Client: The site I care about has an exposed tyrosine on one of its strands. The target is a DUF3168 domain-containing protein: MILEAFTKYLESKGVGKIGKDLFCHYMPPKIPRGYLVMSPSDGIKIDSELKGYYQDIFPFMIRAESIGKVNQLSNVVMEHLSVRDIEINGVYFNLIQVITLPTIYPQNDGGSFEAGVVIEFSCYLK

My starting minibinder has 66 residues: RPRDDDASGVSFVAFLYQVALRRARRRLGSSSRARRVARDKAVSWAVKRGGYSESEARRSVDKALQ

This is the structural model for those sequences.
């Protein structure tokens, strides 16, 4: 729904291909390179007064084989994380934005490098 | 705690912990309960969404909280 629509938006901009190197919900551990969009750990908040309106965050992961590749993938996606007034699959995002650059982390146990960033959004469902 | 706020640079799981901690503090205040909730959610999140094993996720967040 909301998460899937945002993921589809990213695919439409050339940020990977859903199911290959662009994921929501779950990124398989064997996938060494790509992006994962997540919902908040306690779910997207519901506004008790504004039905159909949602304002929350997507934690976002970038994974790759090297620091250089993480930087390259980060540059590609960051061009599309500040946008207003788009509609995808019945979800109207009036705002998608980031306020920080991705942070690149040391190599994980599996040998990959990862970066994280918080994407802020607000949207209406029809 | 300032150290908890600074842990986001250690690993991706530590980043998830900081995200969860900020959210837990809105409900529970600055407390050991908020830190426990945030740790558990970060581990669960990394395992269920990020493809981590439970042992790797726990190790990564525990290292960040030392």
């Amino acid at each position: 729904m909301i998460l899937e629509a945002f993921t589809k938006y990213l695919e439409s901009k050339g940020v990977g291909k859903i199911g290959k190197d662009l994921f929501c919900h779950y990124m398989p551990p064997k996938i060494p390179r790509g992006y994962l969009v997540m919902s908040p750990s306690d779910g997207i908040k519901i506004d008790s007064e504004l039905k159909g309106y949602y304002q929350d965050i997507f934690p976002f992961m970038i994974r790759a084989e090297s620091i250089g590749k993480v930087n390259q993938l980060s540059n590609v996606v960051m061009e599309h994380l500040s946008v207003r007034d788009i509609e995808i699959n019945g979800v109207y995002f009036n705002l998608i934005q980031v306020i920080t650059l991705p942070t690149i982390y040391p190599q994980n146990d599996g040998g990959s490098f990862e970066a994280g960033v918080v994407i802020e959004f607000s949207c209406y469902l029809k | 705690r300032p150290r908890d706020d600074d842990a986001s640079g250690v690993s991706f799981v530590a980043f998830l912990y900081q995200v969860a901690l900020r959210r837990a503090r809105r409900r529970l205040g600055s407390s050991s309960r908020a830190r426990r909730v945030a740790r558990d959610k970060a581990v669960s999140w990394a395992v269920k969404r990020g493809g981590y094993s439970e042992s790797e996720a726990r190790r990564s967040v525990d290292k960040a909280l030392q």

How do they meet?

Consultant: Every structure and effect on binding here comes from computation, not experiment. That tyrosine is target Y105, and F12 and F15 of the binder's first helix rest against it. The second helix lies across target M38, and the third reaches target D109.

Client: How would you describe the impact of F15→R with R49→P on binding?

Consultant: Negative, the prediction says, with no reliable pose. Binder F15 covers target Y105 and G116 through V118, while binder R49 hydrogen-bonds to the backbone of target H25 and M27. Charge on a nonpolar patch or proline in a helix could each be responsible.

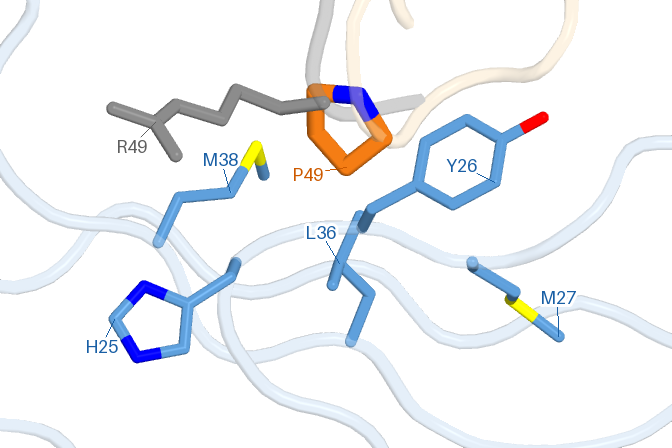
R49→P overlaid on the starting design's pose, with the old side chain gray, the new one orange, and target H25, M27 and M38 blue. These views use one predicted model apiece and draw its polar contacts as dashes; some don't hold up in repeat predictions, and the text doesn't count them.

Client: Is it correct to say that the V19→Y mutant outperforms the template, our best design so far?

Consultant: No, it is predicted to underperform. V19, in the first helix, only grazes target I57, P59 and V118. The mutant has no dependable placement, perhaps because the ring lacks room.

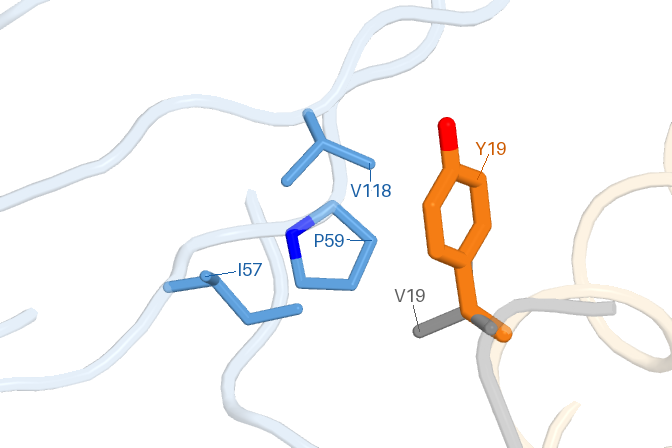
V19→Y beside target I57, P59 and V118.

Client: Is the effect of R23→V on affinity positive, negative, or null?

Consultant: Negative, as modelled. From the first helix, R23 forms salt bridges with target D42 and D56 and hydrogen-bonds to the G43 backbone. Valine can do neither, which may be why no convincing pose emerges.

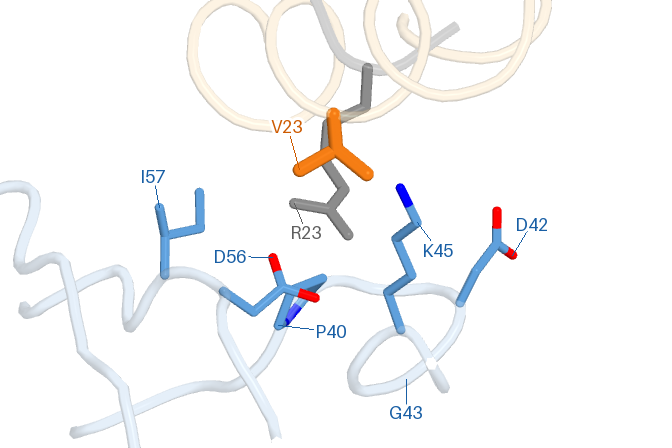
R23→V with target D42, G43 and D56.

Client: Does G50→N with G51→N leave binding unchanged?

Consultant: No, predicted binding goes down, and the pose is uncertain. G50 ends the second helix, its backbone hydrogen-bonding to target R63, and binder G51 skims target Y26, M27 and P29. Either asparagine might crowd this turn.

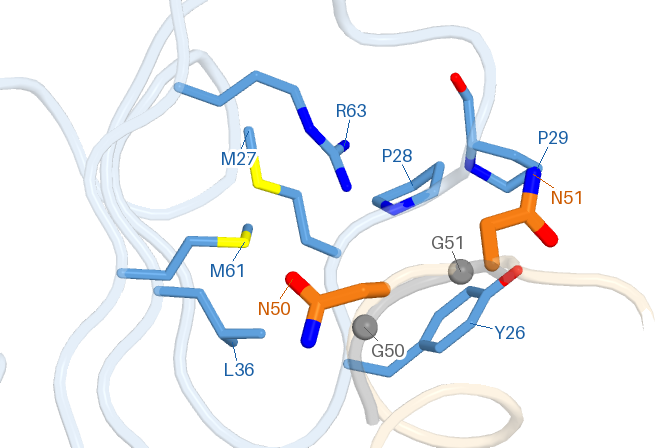
G50→N and G51→N overlaid on the template's pose, near target Y26, M27, P29 and R63.

Client: Tell me if G9→I with W45→L compromises binding.

Consultant: Yes, binding is expected to suffer. Binder G9, in a loop, hardly reaches target Y105. W45, in the second helix, lies against target M38, P40, S41 and P59 and hydrogen-bonds to the S39 backbone. Leucine's side chain cannot make that bond, but with paired changes and no trustworthy pose, the cause stays open.

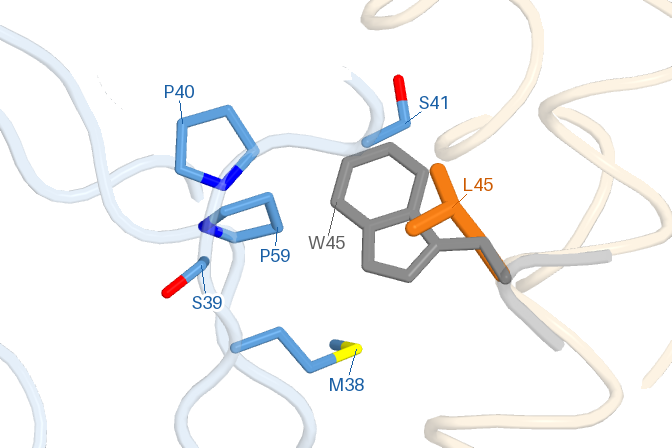
W45→L overlaid on the template's pose, near target M38, S39, P40 and P59.

Client: Consider K41→R. Does it raise, lower, or preserve binding?

Consultant: It preserves predicted binding. In the second helix, arginine keeps lysine's contact with target S41 and adds a salt bridge to D42. Competition from water may offset that gain. The template remains the starting design.

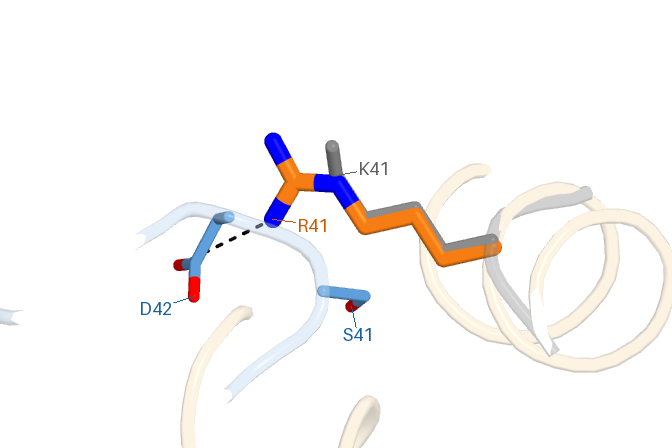
K41→R beside target S41 and D42.

Client: How would you describe the impact of G50→A?

Consultant: Strongly positive in the prediction, and this mutant becomes the template. The backbone bond to target R63 persists, while binder F12 and L16 lose contact with target M38, and binder R26 moves clear of the like-charged target K45. Those shifts hardly explain so large a gain. Alanine may steady the helix end while being small enough to fit.

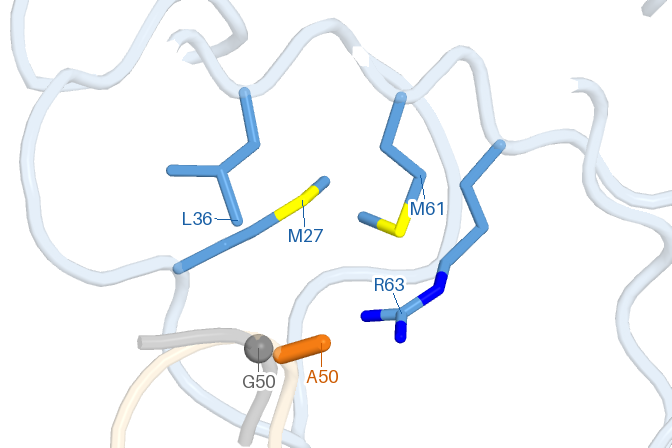
G50→A with target M27, L36, M61 and R63.

Client: Is it correct that R49→Q outperforms this template?

Consultant: Yes, it is predicted to, and it is carried forward. Glutamine keeps the packing against target H25 and M38 and the backbone bond with M27, but trades a hydrogen bond to the H25 backbone for one to S39's. Binder F12 and L16 regain target M38, and binder F15 reaches target P59. The shorter, neutral side chain may let both helices settle.

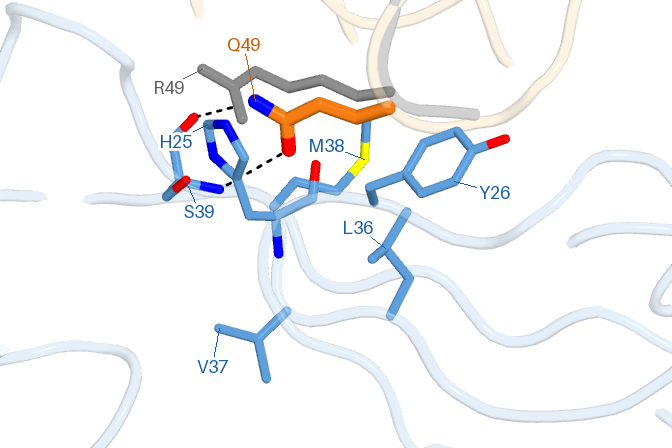
R49→Q with target H25, M38 and S39.

Client: Is the effect of V10→G positive, negative, or null?

Consultant: Null, as computed, so the template stands. Either residue in this binder loop merely brushes target Y105 and P106. Binder S8 loses its bond to target Y105, and binder F15 and L16 leave target P59, at no evident cost.

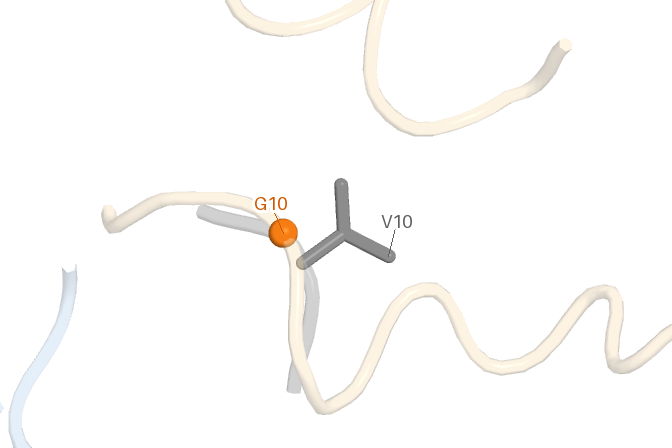
V10→G, with no target residue close enough to draw.

Client: Does F15→S leave binding unchanged?

Consultant: No, modelled binding goes down. The binder's ring spans target P59, Y105 and G116 through V118, whereas serine reaches only Y105. This patch probably needs broad nonpolar cover.

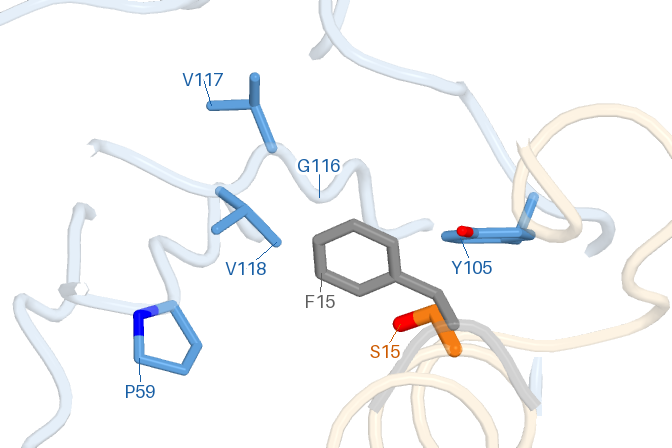
F15→S against target P59, Y105 and G116 through V118.

Client: Tell me if K41→R compromises binding on the current template.

Consultant: No, predicted binding is intact, though no better, so lysine stays. It scarcely meets target S41 and D42 here. Arginine again forms a salt bridge with target D42, apparently too little by itself.

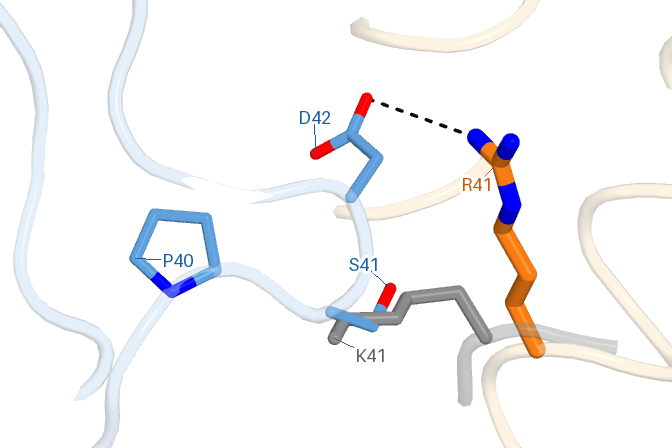
K41→R near target P40, S41 and D42.

Client: Consider V10→M. Does it raise, lower, or preserve binding?

Consultant: It is expected to preserve it, and isn't adopted. Valine skirts target Y105 and P106, methionine only P106, suggesting this side chain matters little.

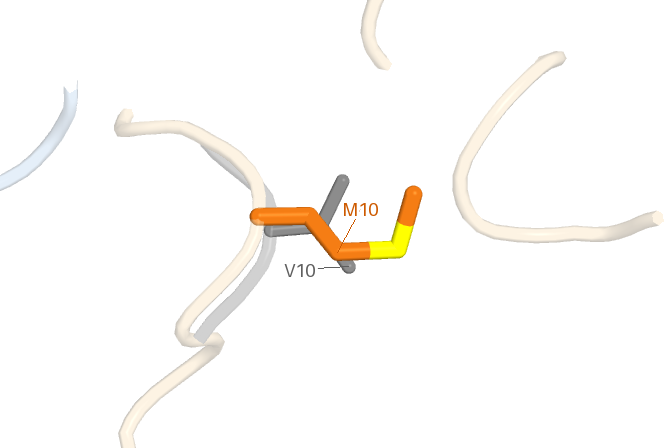
V10→M, with no target residue within drawing range.

Client: How would you describe the impact of S8→M?

Consultant: Negligible, by the prediction, so serine stays. This binder loop residue hydrogen-bonds to target Y105 through its backbone, which methionine does too.

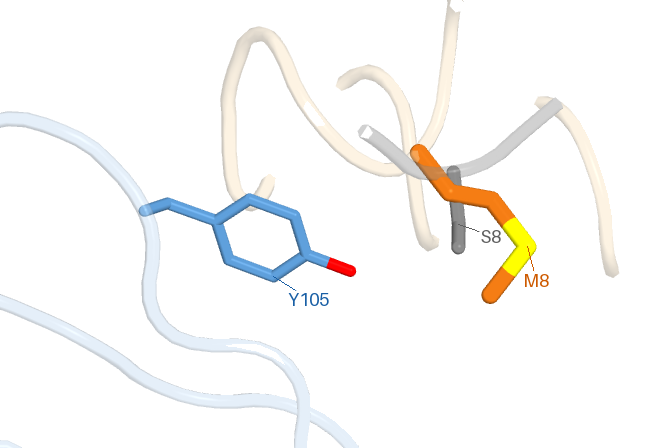
S8→M beside target Y105.

Client: Would S11→M outperform the template?

Consultant: No, it is predicted to underperform badly. Binder S11, just before the first helix, lightly touches target Y105 and P106. Methionine instead leans on target N108, while binder S8, L16 and R23 lose contacts with target Y105, P59 and I57, respectively. Such losses are tolerated in other mutants, so they don't explain the drop. Bulk here may displace the helix.

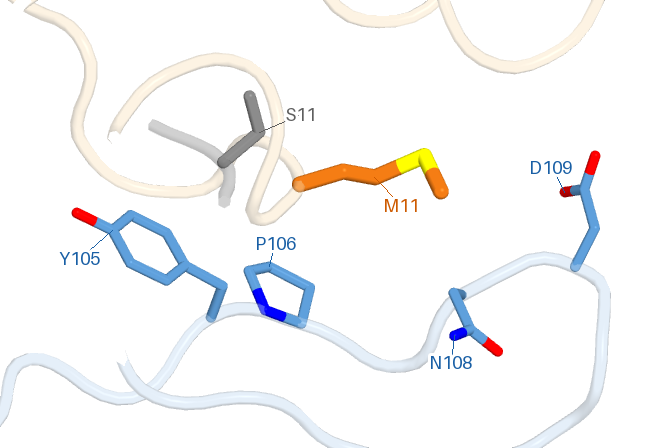
S11→M with target Y105, P106, N108 and D109.

Client: Is the effect of V19→A on affinity positive, negative, or null?

Consultant: Null, as predicted, so valine stays. In this template, binder V19 rests against target I57 and P59, whereas alanine only grazes target I57 and V118. Given the tyrosine result, this position seems to tolerate a smaller side chain more readily than a much larger one.

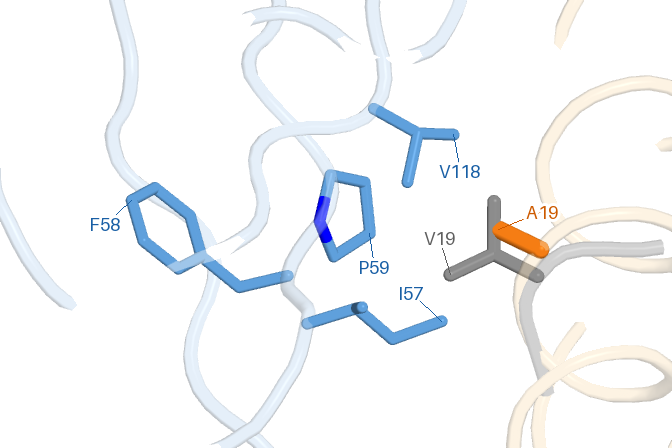
V19→A beside target I57, P59 and V118.

Client: Does K41→R with W45→Q leave binding unchanged?

Consultant: No, modelled binding goes up, and both changes are kept. Binder R41 forms its salt bridge with target D42. Binder Q45 gives up tryptophan's packing on target P40 and P59, keeps M38 and the S39 backbone bond, and gains S41. Binder Q49 also picks up a bond to the target's H25 backbone. Since K41→R alone is neutral, glutamine probably supplies the gain, by itself or with arginine's help.

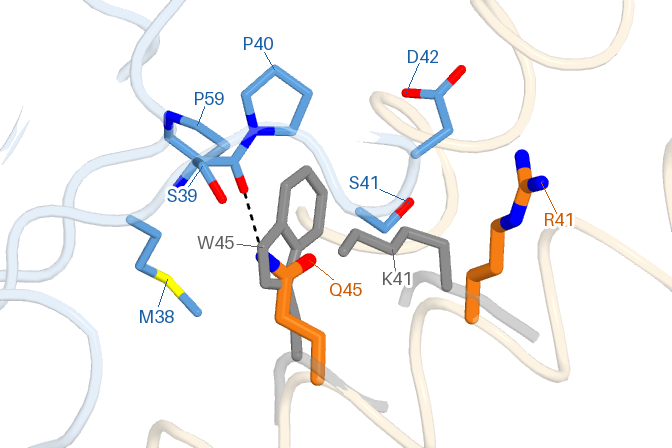
W45→Q and K41→R with target M38, S39, S41 and D42.

Client: Which design is best overall?

Consultant: That mutant, carrying K41→R, W45→Q, R49→Q and G50→A. It is predicted to bind far better than the start, with a confidently modelled interface: RPRDDDASGVSFVAFLYQVALRRARRRLGSSSRARRVARDRAVSQAVKQAGYSESEARRSVDKALQ

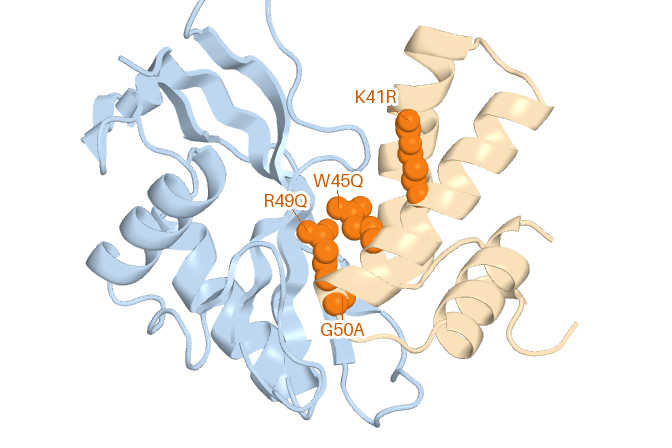
The whole final complex, with the target pale blue, the binder pale orange, and side chains that differ from the start as orange spheres.

Client: So what does this target want from a binder?

Consultant: On the first helix, the predictions favor a large nonpolar side chain at 15, covering target Y105 and V118, and arginine at 23, pairing with target D42 and D56. Binder F12, L16, Y52 and R59 also make contacts, though no mutant tests them.

On the second helix, they favor glutamines at 45 and 49, which pack against target M38 and hydrogen-bond to the target's backbone, alongside arginine at 41. Alanine at 50, resting on target M61 in the final complex, brings the largest predicted gain.

Binder positions 8 and 10 look tolerant. The predictions argue against bulk at 11 or 19 and against losing the ring at 15 or the charge at 23. Proline at 49, leucine at 45, isoleucine at 9 and asparagines at 50 and 51 are suspect too, though each appears only in a paired change.